The target was a YlxR family protein from Arthrobacter, possibly just one domain of it, with this sequence: MRTCVGCRKRDDQAVLLRLVRDNPDGSNAVVIDDRRRLSGRGAWLHPTPACLEQALKRGAFNRAFRGQVDSREVEDRLHTLKEASLRSHPKETVPPESGSEN
The starting binder was a nanobody, numbered here straight along its chain rather than by an antibody scheme: DVQLQESGGGLVQAGGSLRLSCAASGSISSFYMMGWWRQAPGKEREFVARILNNGNTLLADSVKGRFTISIDSAENTLALQMNRLKPEDTAVYYCFAFDDGQYWGQGTQVTVSS

Computed backbone of the complex, before any changes:
């Protein structure tokens, strides 16, 4: 069990994204460790736009990694996931409401 | 509302193989993650395998090299190929899907006899 830095709820670490600060070139990039192979301090996040939005709003990544970090890889991943989800759900057709106004 | 239905469980001898399938009522591509958890009698539910919608997988150490997780978008199914089964793999296997909510199937029994 790990705590999501976005919503602060605990969940199975297999459900959460593991995020690690990668610093090979002096960059402060946060990378996604999908296969649990990267060493170092980890942060955990639900793979949803809502949890990402909360983490960004609260500066949760900078706090978790104790400094200014670059979260663009995480943002790109979750924007791509949102776009795929939207394309996979055809918009439900809602019958027009009764338009009589009297 | 998402409905998940597992199939493919059964009785098999140790060393044998089974293929589990999970059908979803909505498009399976819309989930951020799908996976398999299992629960043996008297034990807590444990992680088996999961796949992200980008194709990246994670398997539990106890099943690496023996199990393979995959998605068939054309059939709208999640699959778990289970090879070299051991009696320790005996459990109810649950399909799992995640988007903004968590969705669980009803489970399918896998029994591995020695």
């Amino acid at each position: 069990m790990r705590t999501c830095v976005g919503c602060r709820k605990r969940d199975d670490q297999a459900v959460l994204l593991r995020l690690v600060r990668d610093n090979p070139d002096g960059s402060n990039a946060v990378v996604i460790d999908d296969r649990r192979r990267l060493s170092g301090r980890g942060a955990w996040l639900h793979p949803t736009p809502a949890c990402l939005e909360q983490a960004l709003k609260r500066g949760a990544f900078n706090r978790a990694f104790r400094g200014q970090v670059d979260s663009r890889e995480v943002e790109d991943r979750l924007h791509t996931l949102k776009e795929a989800s939207l394309r996979s759900h055809p918009k439900e057709t809602v019958p027009p409401e009764s338009g009589s106004e009297n | 509302d998402v409905q998940l239905q597992e199939s493919g469980g059964g009785l098999v001898q140790a060393g044998g193989s089974l293929r589990l399938s999970c059908a979803a009522s909505g498009s399976i591509s819309s989930f951020y993650m799908m996976g398999w958890w299992r629960q043996a009698p008297g034990k807590e539910r444990e992680f088996v395998a999961r796949i992200l919608n980008n194709g990246n997988t994670l398997l539990a150490d106890s099943v690496k090299g023996r199990f393979t997780i995959s998605i068939d978008s054309a059939e709208n199914t999640l699959a778990l190929q289970m090879n070299r089964l051991k009696p320790e793999d005996t459990a109810v296997y649950y399909c799992f899907a995640f988007d903004d909510g968590q969705y669980w199937g009803q489970g399918t029994q896998v029994t591995v006899s020695s």
Everything I describe about structure and binding was calculated, and none of it has been measured at the bench.

The first variant carried Ser27Ile, in CDR1. Set against the starting design, our first incumbent, it was predicted to match it. Ser27 had no steady contact with the target, and neither did Ile27. The mutation exchanged a small polar side chain for a larger greasy one, but at a spot where the target wasn't within reliable reach, which probably explains why so little changed. The incumbent stayed as it was.

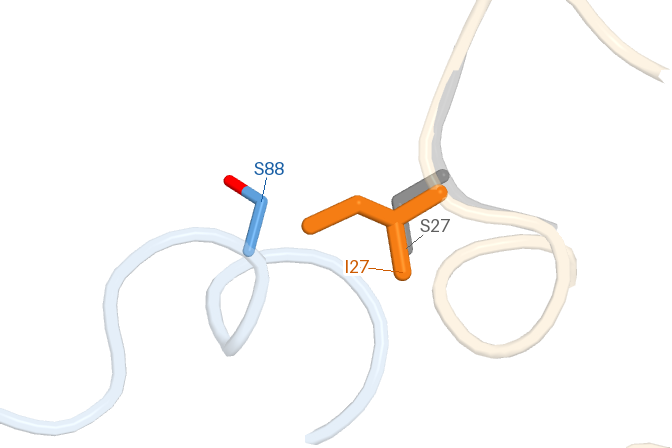
Close-up of Ser27Ile in CDR1, with the old side chain in gray, the new one in orange and the target's Ser88 in blue. Here and below, any dashes link polar atoms that lie close in one sampled model; a bond that most other predictions lack is treated as absent in the text.

Next came Asp99Tyr, in CDR3. After this mutation, the binder was predicted to show a large gain in affinity over the incumbent. Asp99 had made only marginal contact with the target's Thr48. Tyr99 was also marginal there, and just reached Ala84 as well, while the binder's whole pose shifted. A large aromatic ring offers more surface than a short acid, and that may have helped, but contacts this slight don't account for a gain this big. Tyr99 was carried forward, so the incumbent now had it.

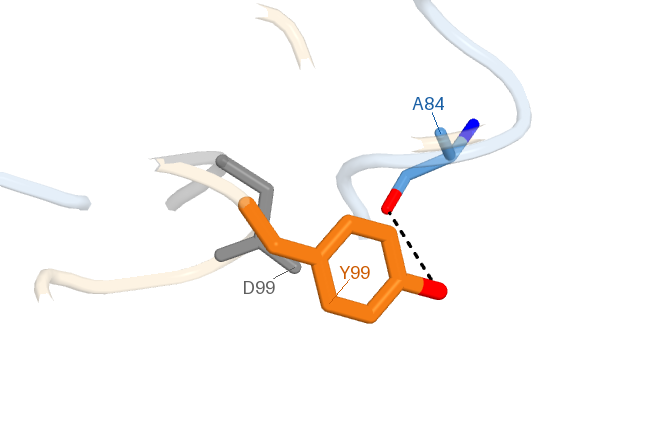
Close-up of Asp99Tyr, with the old binder laid onto the new pose and the target's Ala84 shown.

Then Leu52Phe, in CDR2. The computed annotation was affinity-neutral. Leu52 had packed against Asp34, in a loop of the target. Phe52 kept that contact and added Leu17, on a neighboring strand, while the binder's Arg50 gained a hydrogen bond to the backbone of Ala14. Leu and Phe are both hydrophobic, so the site presumably saw much the same character in either. The extra contacts brought no predicted advantage, and the incumbent kept Leu52.

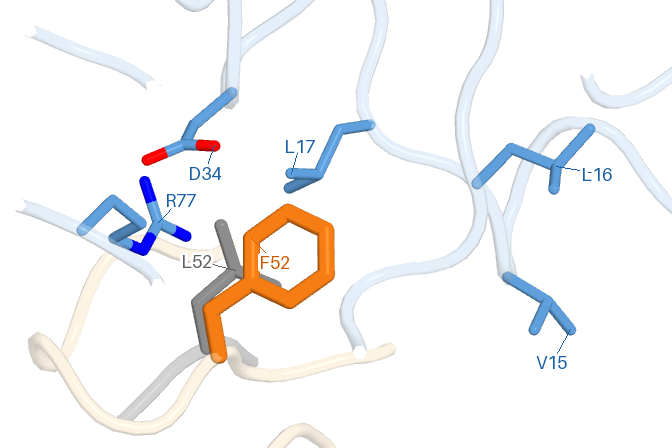
Close-up of Leu52Phe, with the target's Val15, Leu16, Leu17, Asp34 and Arg77 shown.

The same position was tried again with Leu52Lys. With Lys52 in place, the target was predicted to be engaged far worse than by the incumbent. You might have expected a positive charge to enjoy Asp34. Instead, the modelling gave no pose we could trust, so there were no new contacts to read. My inference is that this spot favors a hydrophobic side chain: Phe was tolerated there, and a charged Lys was not. Leu52 remained.

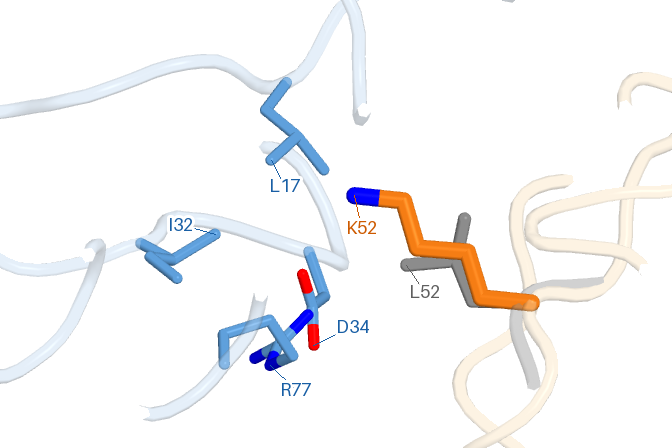
Close-up of Leu52Lys, with the variant laid onto the earlier design's pose and the target's Leu17, Ile32, Asp34 and Arg77 shown.

Asn56Glu was also in CDR2. Its predicted effect on binding was strongly detrimental. Asn56 had hydrogen-bonded to the target's Asp34 and Arg35 and packed against Asp34. Glu56 put a negative charge close to Asp34, which is negative too, and repulsion between them is the likely trouble. The pose moved: Tyr32 lost Pro47, Leu52 lost Asp34, and Asn54 gave up its hydrogen bond to Asp34 for packing on Leu81. The incumbent was unchanged.

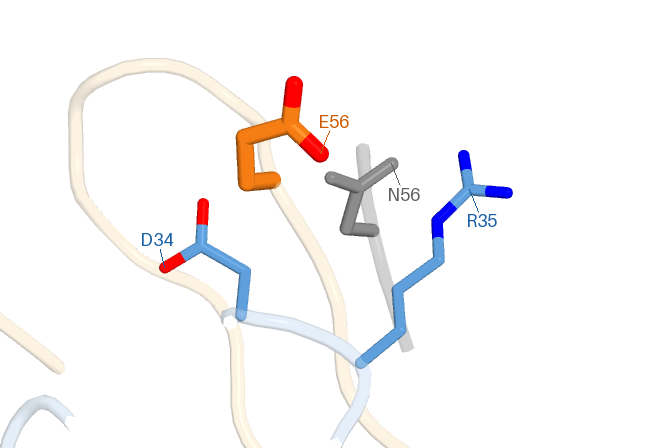
Close-up of Asn56Glu, with the target's Asp34 and Arg35 shown.

In CDR1 we had Tyr32Asn. Grafting it onto the incumbent was predicted to loosen the grip on the target severely. Tyr32 had spread over Pro47, Thr48, Pro49 and Leu81, with a hydrogen bond to the backbone of Leu81. Asn32 still packed on Pro47 and Leu81, and hydrogen-bonded to the backbone of Pro47, but Thr48 and Pro49 were lost. Asn56 picked up packing on Arg35, evidently not enough to compensate. The smaller side chain, with no aromatic ring, probably covered too little of this surface. Tyr32 stayed.

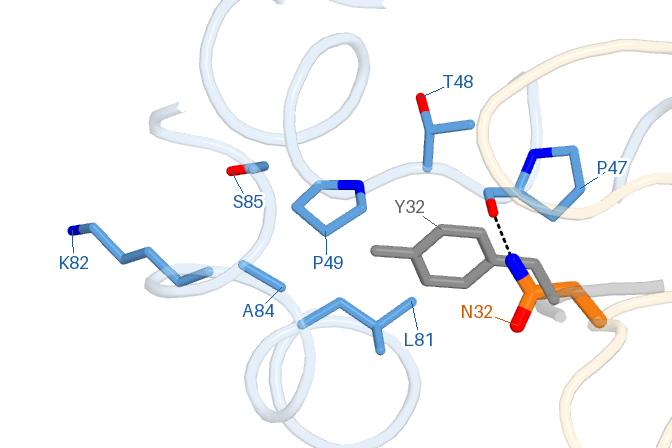
Close-up of Tyr32Asn, with the target's Pro47, Thr48, Pro49, Leu81, Lys82, Ala84 and Ser85 shown.

Right beside it sat Met33Ile. Measured against the incumbent, this variant was predicted to underperform by a wide margin. Met33 had packed on Ala14 and Val15, the latter in a target helix. Ile33 kept Val15 and exchanged Ala14 for Pro47. Both side chains are hydrophobic, so polarity can't be the explanation. What did change was the pose: Tyr32 lost Thr48 and Pro49, and Phe98 lost Val15, while Tyr99 gained Ser85. Those losses may be where the cost lay. The incumbent kept Met33.

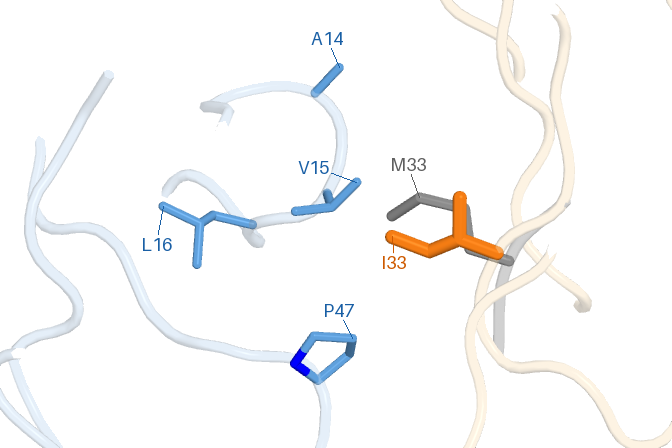
Close-up of Met33Ile, with the target's Ala14, Val15, Leu16 and Pro47 shown.

Back in CDR2, the next mutation was Arg50Gly. After it, the binder was predicted to show a large loss in affinity relative to the incumbent. Arg50 had hydrogen-bonded to the backbone of Asp34, despite sitting close to Arg36, which carries the same charge. Gly50 has no side chain to make that bond, and the modelling found no pose it could stand behind. Losing the hydrogen bond is the natural suspect. Arg50 stayed.

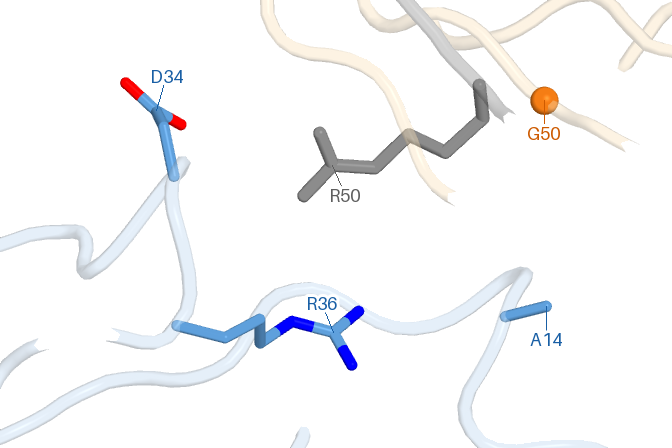
Close-up of Arg50Gly, with the target's Ala14, Asp34 and Arg36 shown.

Asn54Tyr followed, a few residues along the same loop. The computed annotation was strongly affinity-reducing. Asn54 had hydrogen-bonded to Asp34. Tyr54 packed on Arg77 and Leu81 instead, and the pose shifted. With that shift went Arg50's hydrogen bond to the Asp34 backbone, Leu52's packing on Asp34, and Asn56's hydrogen bond to Arg35. It seems that a bulky ring displaced a small polar partner, and the contacts around Asp34 came apart with it. The incumbent held.

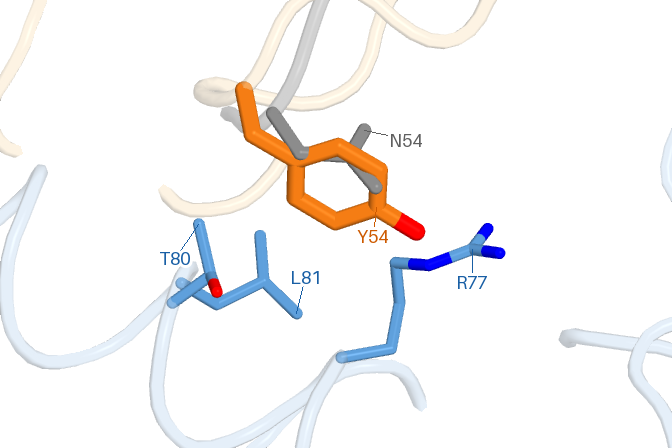
Close-up of Asn54Tyr, with the old binder laid onto the new pose and the target's Arg77, Thr80 and Leu81 shown.

Thr57Ile was the next CDR2 mutation. With Ile57 in place, the target was predicted to be engaged worse than by the incumbent, a clear loss though not among the severe ones. Thr57 had only grazed Asp34 and Arg35, and Ile57 only grazed Arg35. The larger changes were elsewhere, as the pose shifted: Tyr32 lost Thr48 and Pro49, and Phe98 lost His46, while Asn56 gained packing on Arg35. Those lost aromatic contacts may explain the drop better than anything at position 57 itself. Thr57 was kept.

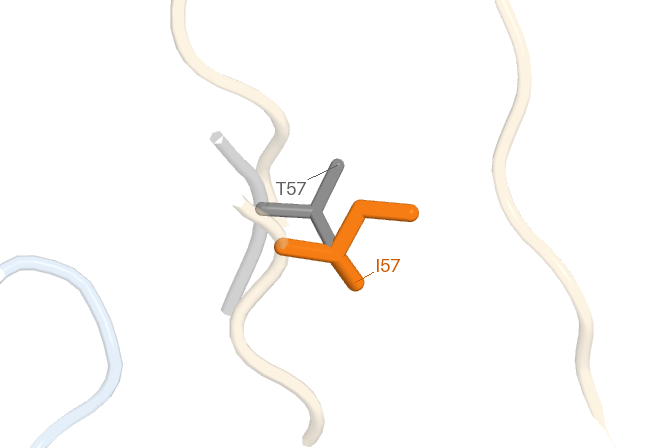
Close-up of Thr57Ile, where no target residue is close enough to be drawn.

In CDR3 we then had Phe98His. Its predicted effect on binding was neutral. Phe98 had packed on Val15, His46, Pro47 and Thr48. His98 kept the last three and lost Val15, which fits a smaller, more polar ring. In the shifted pose, Tyr99 gained packing and a hydrogen bond with the target's His89, and that may have balanced the loss. The incumbent kept Phe98.

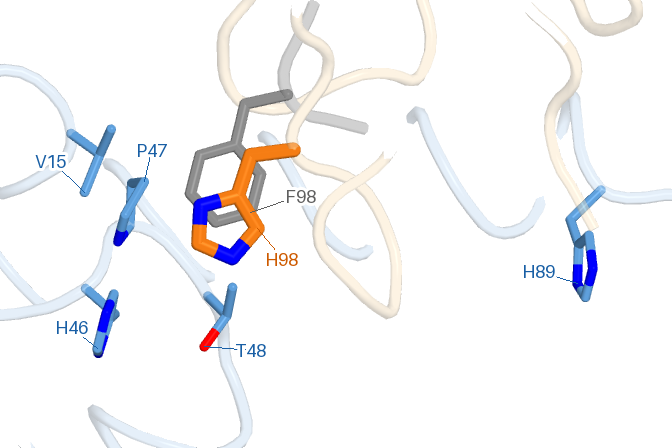
Close-up of Phe98His, with the target's Val15, His46, Pro47, Thr48 and His89 shown.

Gly101Asp was further along CDR3. Grafting it onto the incumbent was predicted to leave its grip on the target unchanged. Neither Gly101 nor Asp101 made steady contact with the target, although the pose did shift. An added negative charge with no regular partner apparently had little to help or hurt. Gly101 stayed.

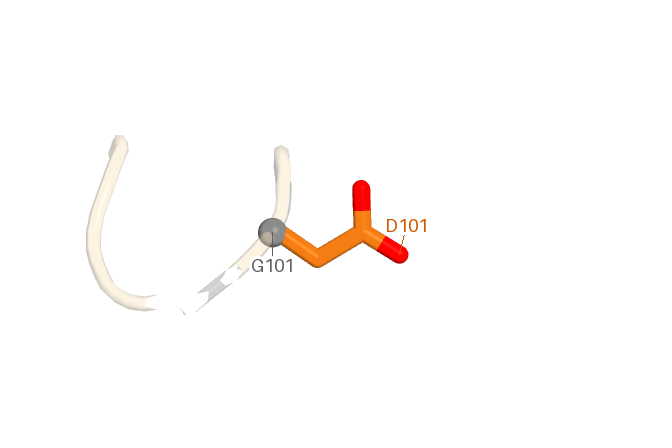
Close-up of Gly101Asp, with the old binder laid onto the new pose and no target residue close enough to be drawn.

Its neighbor was changed in Asp100Val. Set against the incumbent, this variant was predicted to outperform it by a plain margin. Asp100 had made no steady contact with the target. Val100 packed on Ser88, and Trp104, a framework residue of the binder, gained packing on Val94 in a target loop. Replacing a charged side chain with a hydrophobic one probably suited packing here. Val100 was carried forward, joining Tyr99 in the incumbent.

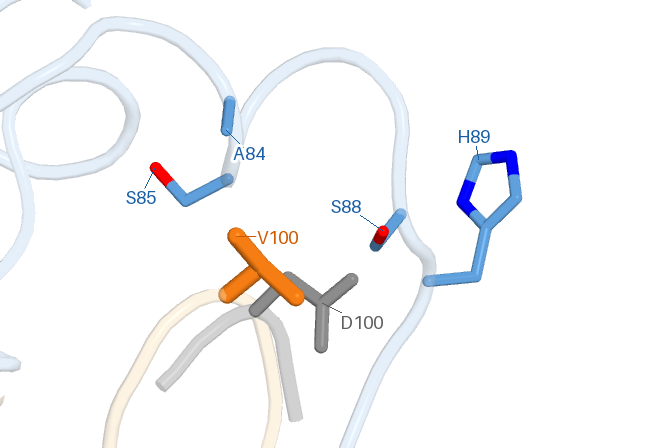
Close-up of Asp100Val, with the target's Ala84, Ser85, Ser88 and His89 shown.

We returned to position 50 with Arg50Asn. After this mutation, the binder was predicted to show a large loss in affinity relative to the incumbent. Once more Arg50 had been hydrogen-bonding to the backbone of Asp34, close to Arg36, and once more the replacement gave no trustworthy pose. Asn is polar, but it is shorter than Arg and uncharged, so polarity alone was apparently not enough. Arg50 stayed.

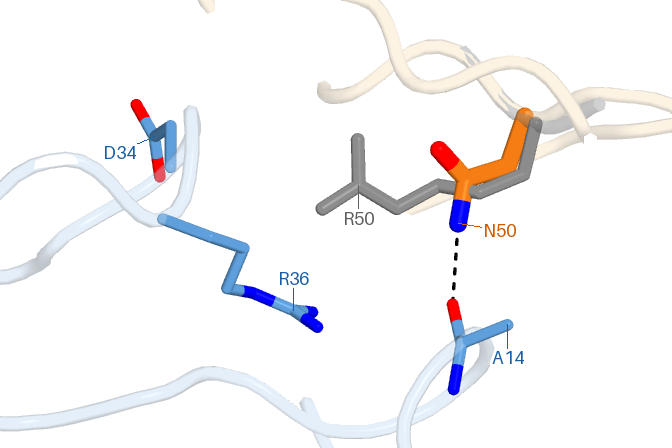
Close-up of Arg50Asn, with the target's Ala14, Asp34 and Arg36 shown.

Leu58Ile, at the end of CDR2, was about as gentle as a mutation gets. The computed annotation was strongly affinity-reducing. Leu58 had packed on Arg36; Ile58 packed on both Arg35 and Arg36. Size and polarity were nearly the same, and the contact list, if anything, grew. So the contacts don't explain this one, and I'd leave it open. The incumbent kept Leu58.

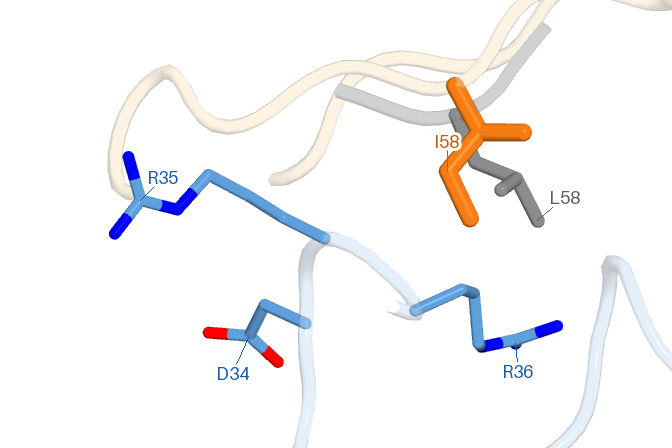
Close-up of Leu58Ile, with the target's Asp34, Arg35 and Arg36 shown.

Position 33 came up again with Met33Tyr. With Tyr33 in place, the target was predicted to be engaged far worse than by the incumbent. Met33 had been packing on Val15, and the Tyr variant produced no pose worth reading. Tyr is bulkier and more polar, but Ile is neither and had failed here too, so neither property explains both results. The site may simply be particular about shape. Met33 stayed.

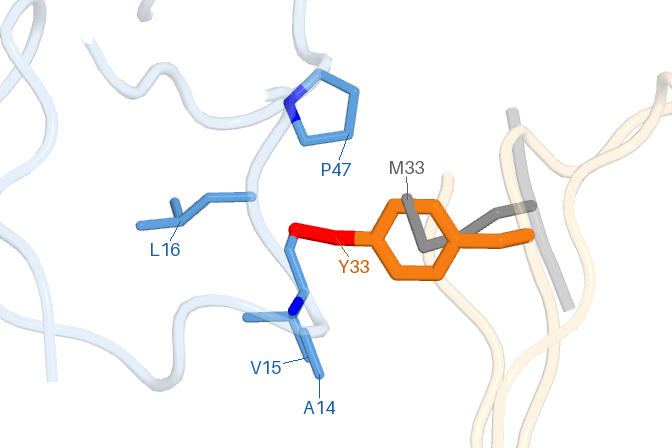
Close-up of Met33Tyr, with the target's Ala14, Val15, Leu16 and Pro47 shown.

That left the variant with Asp99Tyr + Asp100Val as the overall best, predicted to bind far better than the starting design: DVQLQESGGGLVQAGGSLRLSCAASGSISSFYMMGWWRQAPGKEREFVARILNNGNTLLADSVKGRFTISIDSAENTLALQMNRLKPEDTAVYYCFAFYVGQYWGQGTQVTVSS

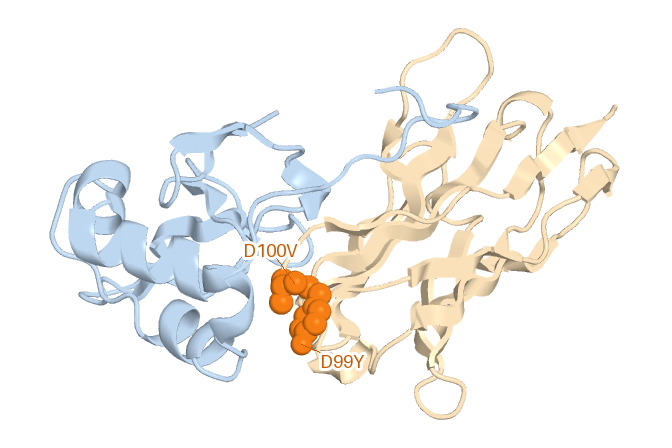
The whole final complex, with the target in pale blue, the binder in pale orange and the side chains that differ from the start as orange spheres.

So what does this target want from a binder? Around Asp34, the predictions favor Arg at 50, and small, uncharged polar side chains at 54 and 56, where Asn hydrogen-bonds. They disfavor an acid at 56 and a bulky ring at 54. Position 52 wants a hydrophobic side chain, Leu or Phe, and not Lys.

Against Pro47, Thr48, Pro49 and Leu81, they favor a broad aromatic at 32. Position 98 is more forgiving, since His did as well as Phe. Met33, against Val15, and Leu58, against Arg36, are best left alone, even though we can't say why close relatives failed. Thr57 is also better kept.

In CDR3, the predictions favor Tyr over Asp at 99 and, with Tyr99 already there, Val over Asp at 100. Changes at 27 and 101, away from steady contact, bought nothing. Trp37 and Gln102, which hydrogen-bond to Asp12 and Asp11, also look important in the model, but they were never varied, so their worth remains an assumption.